The binder covers a largely helical patch of MadC, the malonyl-S-ACP:biotin-protein carboxyltransferase of Malonomonas rubra. The helical surface is rich in acidic side chains, with leucines among them, while neighboring strands and a loop add valine, proline and phenylalanines.

Target sequence: AKWTELQDKSFLEATARERAVGIVDEGTFTEFCGPFDKIYSPHLPLMGEAIEYDDGLVAGVGKIGKKPIFVISQEGRFIGGSIGEVSGAKMVKTIQLASDLYEEMVSEKPDLPEEMRPAVVISFETGGVRLHEANAGLLAHAEVMDQIQNCRGRVPIISLIGSRVGCFGGMGFVAAATDVIIMSQFGRLGLTGPEVIEQEMGKDEFDASDRALVYRTTGGKHKYIIGDCNYLAADSIRSFRETTTAVLQKPMEEIETFRRIGSMEKIKEQIELVKLSVSLKPKDSMDVWAHAGNENPESLINMTLDEFLAQAKRLKA

The binder is a 124-residue nanobody with this starting sequence: EVQLVESGGGVVQPGRSLRLSCAASGFTFSSYYMHWVRQAPGKGLEWIGYIYYSGRTFYNPSLKSLVTISRDDSTNTLYLQMNSLRAEDTAIYYCAKGTPLYEALTKGRSFDYWGKGTLVTVSS

Modelled complex:
């Protein structure tokens, strides 16, 4: 589809590639291809060994204005967006390239203008790790987390969560470790999927088929109210692109103030919660919303996006 | 101006080792990956490997066991260590400055500046 048509496309319904191309400026996206990139190129060894095939992940570089944007976009249509060793390595290499570019640029110009600072944008779409690859998937996640830590203070990393599958499992840790999280009202963010929670806890404790319960505990509106995500966007590529652009115009020092999980210790805490039974009682977002002064917190679940943002603004004031 | 000057070439017997040097100037050496490339008589260019500004190295698989690339950012010097030299290693050896990373990723050009080369002749 033409780039201008992509702008009005639902972020929820878009493919990983449509999201990646649509987030950056028209005509600027270059997708990294494994085998073609091997031939007598300085980036060949970085890509060739780790990226022999797609593995459900689109990676590349484009621009927003003068700013180089490294894009990572997961495809939920590929094995439910599950994360394996290859897709993890592909994420690691792409983030590493962004920090390498930043170091090159500041070595040439120590007073690098903010408008030229490289950034990473990650569009998540994953239900979690592949169960029979869980240990390999967790190790790959740790490597991605190391690269995110390496970028801190230097290369901003923006998470986009609004795809059909959501962002669950170990990628929930990854998203939480990035600098800024942008969600749509349809986005879902959590450590594990609702069905896995139901399997571990039993249906009486958590009913994964109850869509209202799922959205009350993982959804974009809840996450925004409790400060686990920084921005809400409408369900369009345009809205995610405009929000991303506005965030990336901010100085790096300001972007860092949005970070919700900033240490390996918090990452370890989240891993331990996955290993142990965690309280999943839904006293949860409604209790939080009531605490924030909303007299009728259940009404927030059913509001339109515009109505929600107006109410949320009053709550945060 | 970017300048790259190779040295250390000459005649060497098979089985011996040789270290080539490349003196760089006119750019911030520590900020760029650097390549070694060679051209045997009557043949095309053969990429030997590169060293990234972080020190990471990557080699042509056919040469990996025979060569080592290193750099000294304090003296702006790139090195190529070659071991167990063979007659087929006779070539002009060039160092080359890597293209800025964004351009390399988006336009596919690997090198932007070359030295004049240094001749290595491996013969009895």
């Amino acid at each position: 589809a033409k780039w201008t048509e992509l702008q009005d496309k639902s972020f929820l319904e878009a493919t990983a590639r449509e999201r990646a191309v649509g987030i950056v400026d028209e005509g600027t996206f270059t997708e990294f291809c494994g085998p073609f990139d091997k031939i007598y190129s300085p980036h060949l060894p970085l890509m060739g060994e780790a990226i022999e095939y797609d593995d459900g992940l689109v990676a590349g570089v484009g621009k927003i204005g003068k700013k180089p944007i490294f894009v990572i976009s997961q495809e939920g249509r590929f094995i439910g967006g599950s994360i394996g060793e290859v897709s993890g390595a592909k994420m690691v290499k792409t983030i590493q390239l962004a920090s390498d570019l930043y170091e090159e640029m500041v070595s040439e110009k120590p007073d690098l203008p903010e408008e030229m600072r490289p950034a990473v944008v990650i569009s998540f779409e994953t239900g979690g790790v592949r169960l029979h690859e869980a240990n390999a998937g967790l190790l790959a996640h740790a490597e991605v987390m190391d690269q995110i830590q390496n970028c801190r203070g230097r290369v901003p990393i923006i998470s986009l969560i609004g795809s059909r599958v959501g962002c669950f499992g170990g990628m929930g840790f990854v998203a939480a470790a990035t600098d800024v999280i942008i969600m749509s009202q349809f986005g879902r963010l959590g450590l594990t999927g609702p069905e896995v929670i139901e399997q571990e806890m039993g249906k009486d404790e958590f009913d994964a088929s109850d869509r209202a319960l799922v959205y009350r505990t993982t959804g974009g509106k809840h996450k925004y109210i409790i400060g686990d995500c920084n921005y809400l966007a409408a369900d369009s590529i345009r809205s995610f692109r405009e929000t991303t652009t506005a965030v990336l115009q901010k100085p790096m020092e300001e972007i860092e103030t949005f970070r919700r999980i900033g240490s390996m210790e918090k990452i370890k805490e989240q891993i331990e919660l996955v290993k142990l039974s965690v309280s999943l009682k839904p006293k949860d977002s409604m209790d939080v919303w009531a605490h924030a002064g909303n007299e009728n917190p259940e009404s927030l679940i059913n509001m339109t996006l515009d109505e929600f943002l107006a109410q949320a603004k009053r709550l945060k004031a | 101006e970017v300048q790259l000057v190779e040295s250390g070439g000459g005649v060497v017997q098979p089985g011996r080792s040789l270290r080539l040097s490349c003196a760089a100037s006119g750019f911030t050496f520590s900020s760029y990956y650097m390549h070694w490339v060679r051209q045997a008589p009557g043949k095309g260019l053969e990429w030997i490997g590169y060293i990234y500004y972080s020190g990471r190295t990557f080699y042509n698989p056919s040469l990996k066991s025979l060569v080592t690339i290193s750099r000294d950012d304090s003296t702006n010097t790139l090195y190529l260590q070659m071991n167990s030299l063979r007659a087929e290693d006779t070539a002009i050896y060039y160092c080359a400055k890597g293209t800025p990373l964004y351009e390399a990723l988006t336009k596919g050009r690997s090198f932007d500046y070359w030295g004049k080369g240094t001749l290595v002749t491996v013969s009895s």

Every structure described here, and every gain, loss or lack of change, is a computational estimate rather than a measurement. Residues are numbered sequentially along each chain, without an antibody numbering scheme. Each step makes replacements in the reference, the best binder design so far, and is compared with it.

## Step 1: positions 28 and 58

Given Thr28 to Arg in CDR1 and Phe58 to Glu in CDR2, predicted binding to the target rises sharply. The starting design cannot be placed reliably on MadC, whereas this one settles with Arg28 in a salt bridge to target Glu108. Glu58 finds no lasting partner. A positive side chain plausibly suits this acidic surface, but the step cannot divide the credit between the replacements. Both enter the reference.

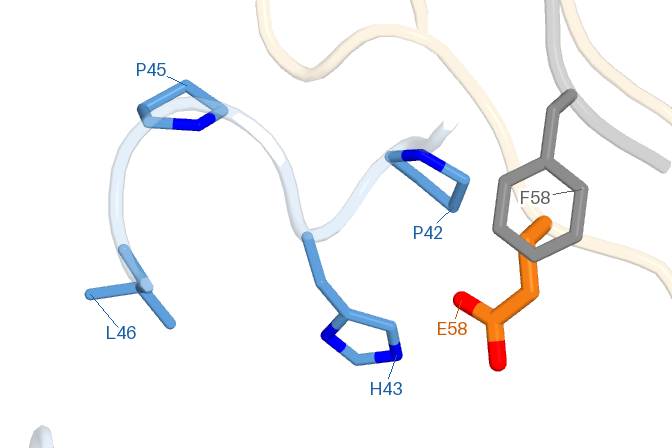
Phe58 to Glu, with the old side chain in gray, the new in orange, and target Pro42, His43, Pro45 and Leu46 in blue. Only one of the repeated predictions is pictured each time, with dashes for its possible hydrogen bonds; a bond that most other predictions lack is treated as absent in the text.

## Step 2: positions 31, 99 and 106

With Ser31 to Asn in CDR1, and Thr99 to Arg and Thr106 to Tyr in CDR3, binding is predicted to be greatly reduced. In the reference, Ser31 hydrogen-bonds to target Ser107 and Glu108, Thr99 grazes target Glu104, and Thr106 brushes target Thr30 and Val61. The variant has no dependable placement. All three side chains grow, so crowding is possible, though none can be singled out. The reference stands.

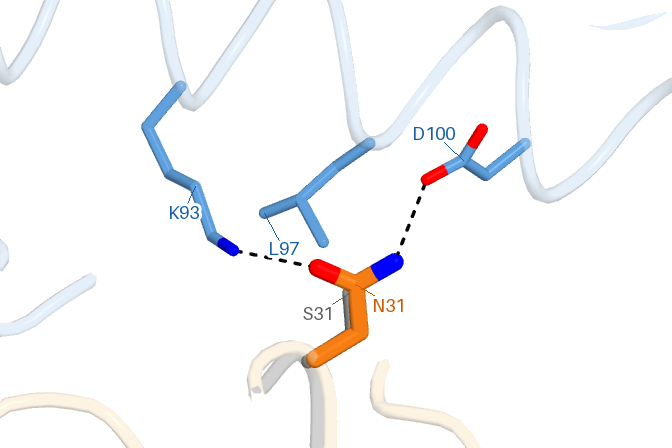
Ser31 to Asn, with the old binder overlaid on the new pose, near target Lys93, Leu97 and Asp100.

## Step 3: positions 28, 31, 53 and 58

When Arg28 to Thr, Ser31 to Ala, Tyr53 to His and Glu58 to Phe are applied, modelled binding strengthens. Thr28 holds target Glu108 by a hydrogen bond in place of the salt bridge. Ala31 gives up the serine's hydrogen bonds and rests lightly against target Glu104, Ser107 and Glu108. In CDR2, His53 loses the tyrosine's faint contact with target Glu103, while Phe58 just reaches target Tyr40.

These contacts do not explain the gain. Positions 28 and 58 have reverted, however, so Ala31 and His53 together suffice to improve on the start. This design becomes the reference.

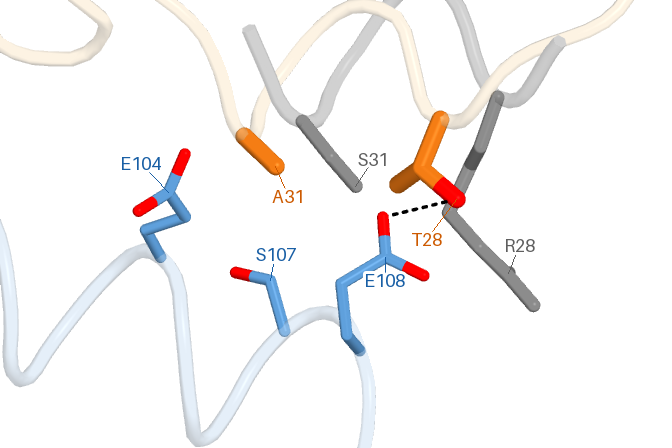
Ser31 to Ala and Arg28 to Thr beside target Glu104, Ser107 and Glu108.

## Step 4: positions 31 and 56

If we introduce Ala31 to Ser and Arg56 to Gln, we can expect much looser binding. Arg56, in CDR2, lies against target Gln96, hydrogen-bonds to it and forms a salt bridge with target Asp100. Glutamine is shorter and uncharged, so it cannot keep that bridge, which may be why the variant's position on MadC becomes uncertain. Neither replacement is kept.

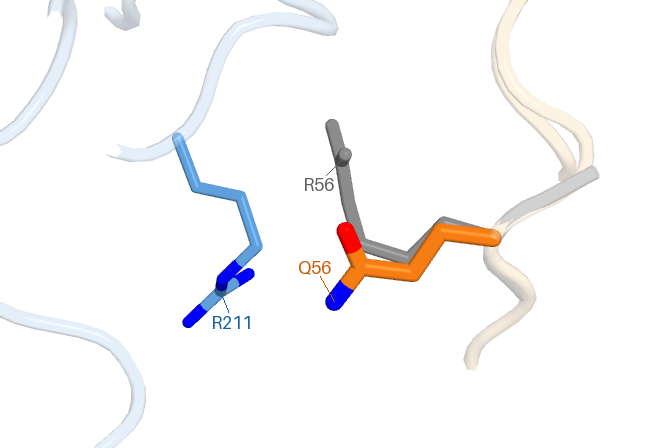
Arg56 to Gln, with the old binder overlaid on the new pose, near target Arg211.

## Step 5: positions 31 and 109

The Ala31 to Ser and Arg109 to Lys replacements leave predicted affinity about where it was. Ser31 hydrogen-bonds to target Ser107, and CDR3 position 109 has no stable contact with either side chain. Binder Tyr52 gains a hydrogen bond to target Glu103, and Phe58 settles against target Glu49, without net benefit. Since serine is tolerated here, Gln56 is the likelier cause of the loss in step 4. The reference is unchanged.

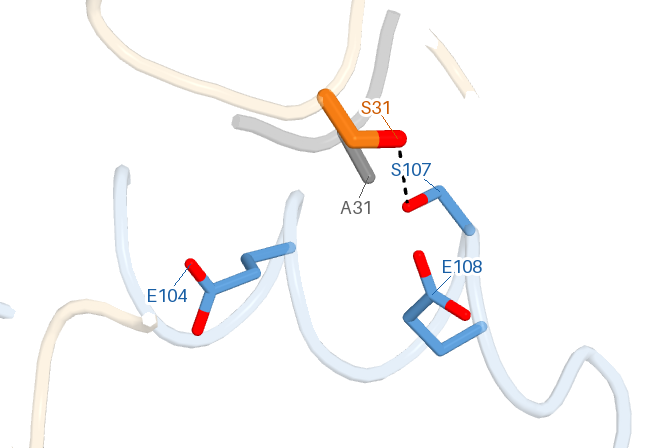
Ala31 to Ser beside target Glu104, Ser107 and Glu108.

## Step 6: positions 27 and 31

After Phe27 to Tyr and Ala31 to Ser, the modelled complex stays about as stable as before. Neither ring at CDR1 position 27 engages the target steadily. Ser31 again bonds to target Ser107, and binder His53 to target Glu103. Such hydrogen bonds may add little because they replace bonds to water. The reference stands.

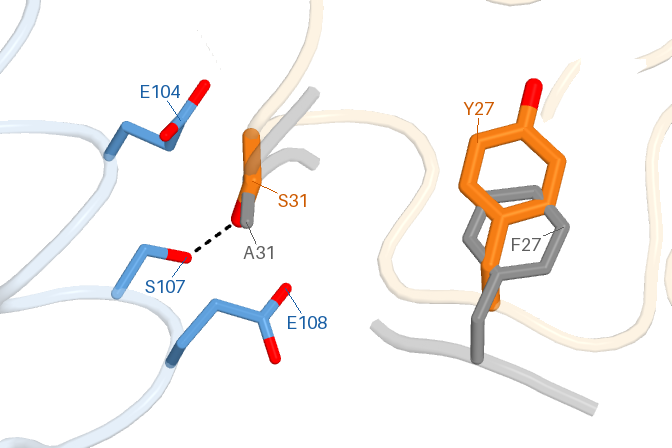
Ala31 to Ser and Phe27 to Tyr, with target Glu104, Ser107 and Glu108.

## Step 7: positions 31 and 107

Given Ala31 to Ser and Lys107 to Glu, computed binding drops. This happens although Ser31 bonds to target Ser107 and binder Tyr52 and His53 both bond to target Glu103. Binder position 107, in CDR3, has no persistent contact before or after, so direct contacts offer no explanation. Reversing its charge may be unfavorable at longer range against an acidic patch. Both replacements are dropped.

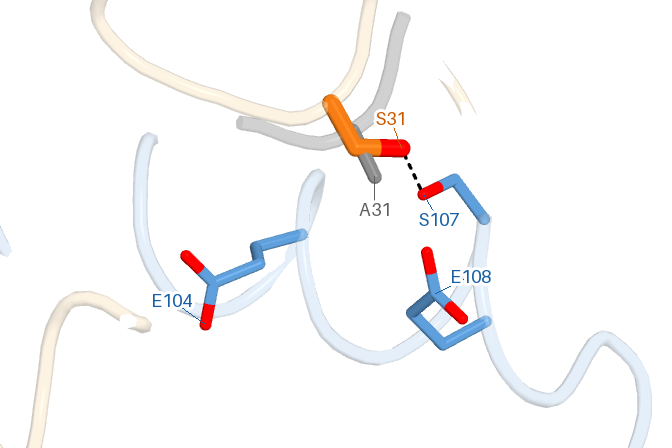
Ala31 to Ser, shown with target Glu104, Ser107 and Glu108.

## Step 8: positions 31 and 33

With Ala31 to Ser and Tyr33 to Phe applied, expected binding is reduced. Tyr33, in CDR1, both leans on target Asp100 and hydrogen-bonds to it, whereas phenylalanine keeps only the packing. The bonds from Ser31 to target Ser107 and His53 to target Glu103 reappear, as in the neutral step 6, which points to the missing hydroxyl as the probable cost. The reference keeps Ala31 and Tyr33.

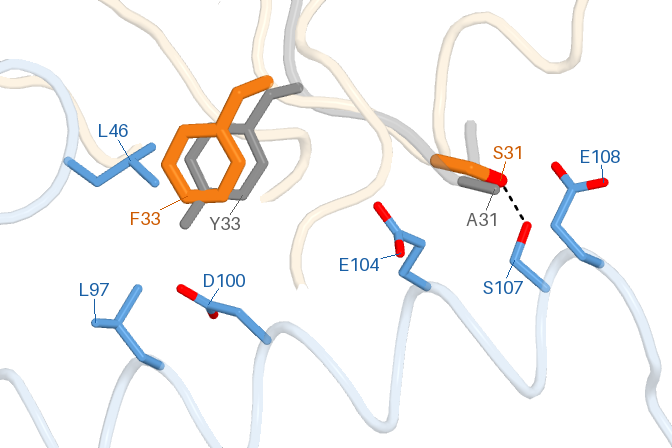
Tyr33 to Phe and Ala31 to Ser, with target residues including Leu97, Asp100 and Ser107.

## Step 9: positions 28 and 58

When Thr28 to Arg and Phe58 to Glu are applied to the current reference, binding is predicted to strengthen slightly. Where threonine offers a hydrogen bond to target Glu108, arginine lies along that residue, pairs with its charge and bonds to the backbone of target Ser107. Position 58 trades a glancing contact with target Tyr40 for one with target Lys93. Charge complementarity at either site could contribute. Both replacements join Ala31 and His53 in the new reference.

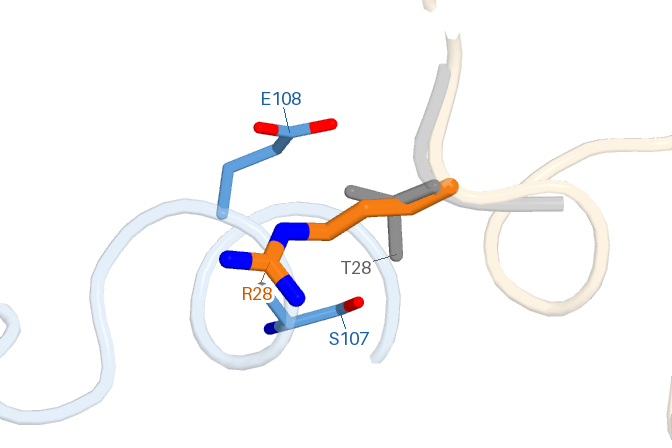
Thr28 to Arg beside target Ser107 and Glu108.

## Step 10: positions 28 and 31

If we introduce Arg28 to Thr and Ala31 to Ser, the prediction is slightly looser binding. Thr28 only skims target Ser107 and Glu108, while Ser31 bonds to that serine. Elsewhere, binder Tyr50 bonds to the backbone of target Leu46, and binder Pro61 meets target Glu49. These additions apparently fall just short of offsetting the loss of Arg28 and Ala31, so the reference stands.

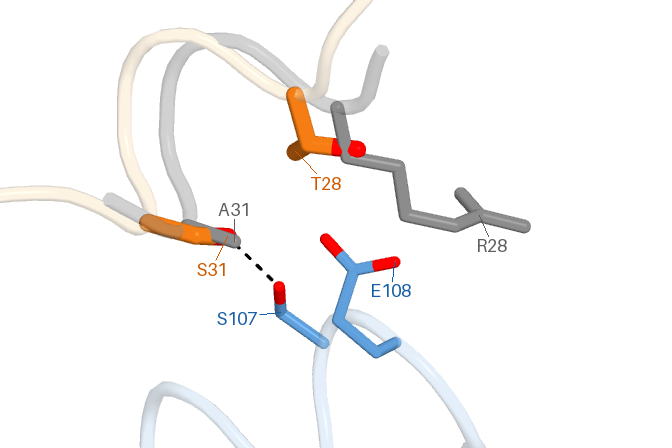
Ala31 to Ser and Arg28 to Thr, with target Ser107 and Glu108.

## Step 11: positions 28, 31 and 58

The Arg28 to Ile, Ala31 to Ser and Glu58 to Phe replacements severely compromise predicted affinity. Ile28 presses on target Glu108 without answering its charge, Ser31 bonds to target Ser107, and Phe58 leaves target Lys93 for Gly48 and Glu49. Binder Tyr32 gains packing against target Glu108, but Tyr33 loses its packing against target Asp100. Nonpolar groups beside carboxylates and the disturbance at Tyr33 may both matter. Nothing is carried forward.

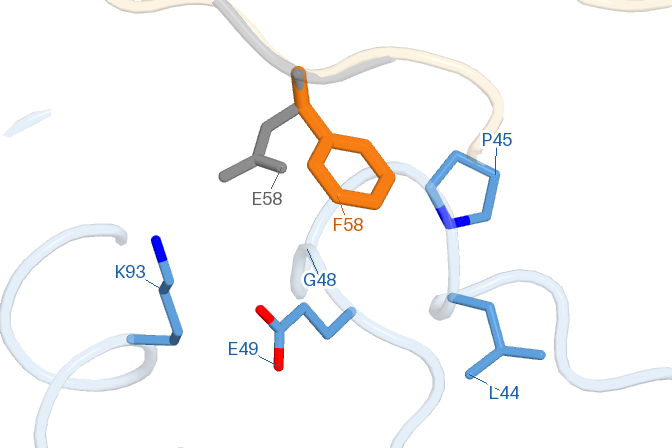
Glu58 to Phe among target Leu44, Pro45, Gly48, Glu49 and Lys93.

## Step 12: positions 31, 50 and 58

Owing to Ala31 to Ser, Tyr50 to Asn and Glu58 to Trp, the modelled complex weakens. Tyr50 and Glu58, both in CDR2, lightly touch target Lys93 in the reference. Asn50 loses that contact, while Trp58 lies against the lysine. Ser31 and His53 bond to target Ser107 and Glu103, respectively. Losing the ring at 50 or the charge at 58 could be responsible. The reference is retained.

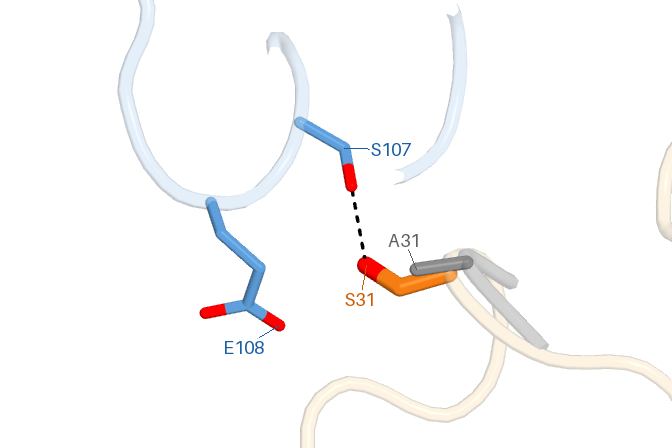
Ala31 to Ser next to target Ser107 and Glu108.

## Step 13: position 28

Given Arg28 to Ser alone, predicted binding stays roughly level. The salt bridge, packing and backbone hydrogen bond give way to faint contact with target Ser107 and Glu108, while binder His53 gains a bond to target Glu103. The arginine's contacts thus appear dispensable in this background, which cautions against crediting it alone for steps 1 and 9. The reference keeps Arg28.

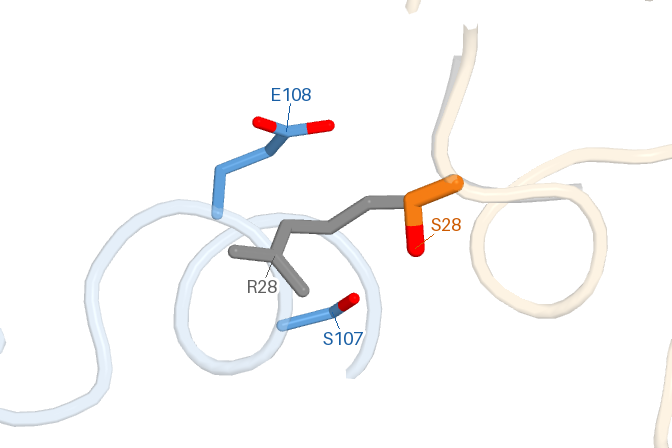
Arg28 to Ser beside target Ser107 and Glu108.

## Step 14: positions 28, 31 and 58

With Arg28 to Thr, Ala31 to Gly and Glu58 to Phe applied, computed binding is reduced. Thr28 rests on target Ser107 without the salt bridge, and Gly31 keeps alanine's light contact with target Glu104 and Ser107. Phe58 shifts from target Lys93 to Gly48, and binder Tyr32 packs against target Glu108. This undoes step 9's small gain, and glycine may also loosen CDR1. The reference stands.

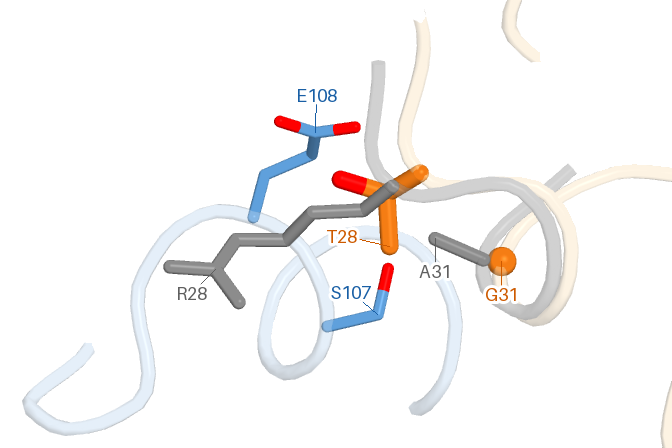
Arg28 to Thr and Ala31 to Gly, with target Ser107 and Glu108.

## What the predictions favor

The best design overall is that of step 9, carrying Thr28 to Arg, Ser31 to Ala, Tyr53 to His and Phe58 to Glu. Its interface is modelled with confidence, and it is predicted to bind far better than the start.

Final sequence: EVQLVESGGGVVQPGRSLRLSCAASGFRFSAYYMHWVRQAPGKGLEWIGYIYHSGRTEYNPSLKSLVTISRDDSTNTLYLQMNSLRAEDTAIYYCAKGTPLYEALTKGRSFDYWGKGTLVTVSS

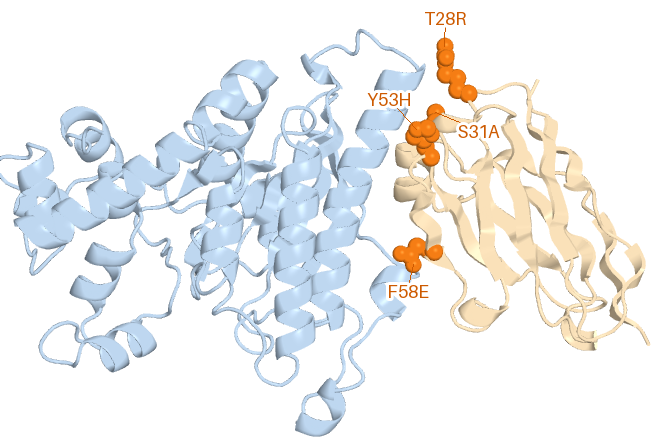
The final complex, with the target in pale blue, the binder in pale orange and the side chains that differ from the start as orange spheres.

The predictions favor hydrogen-bond donors and positive charge around target Asp100. Binder Tyr33 bonds to it, Tyr52 bonds to its backbone, and Arg56 forms a salt bridge with it while holding target Gln96. Further along, binder Tyr32 lies against target Glu104 and bonds to Glu108.

CDR3 supplies large hydrophobic side chains, though no step varies them. Binder Leu101 covers target Leu97, Asp100 and Leu101, and its backbone bonds to target Glu104. Binder Tyr102 meets target Val61, Lys63, Pro68 and Leu101, and binder Leu105 sits against target Phe32, Phe70 and Leu97.

Around this core, the predictions favor Ala31 with His53 and, more mildly, Arg28 with Glu58, although serine serves about as well at 28. On evidence from combined replacements, they discourage removing Arg56 or the Tyr33 hydroxyl, making binder position 107 acidic, enlarging positions 31, 99 and 106 together, and pairing Ile28 with Phe58 or Asn50 with Trp58. Extra hydrogen bonds to target Ser107 or Glu103 bring no dependable gain in predicted binding.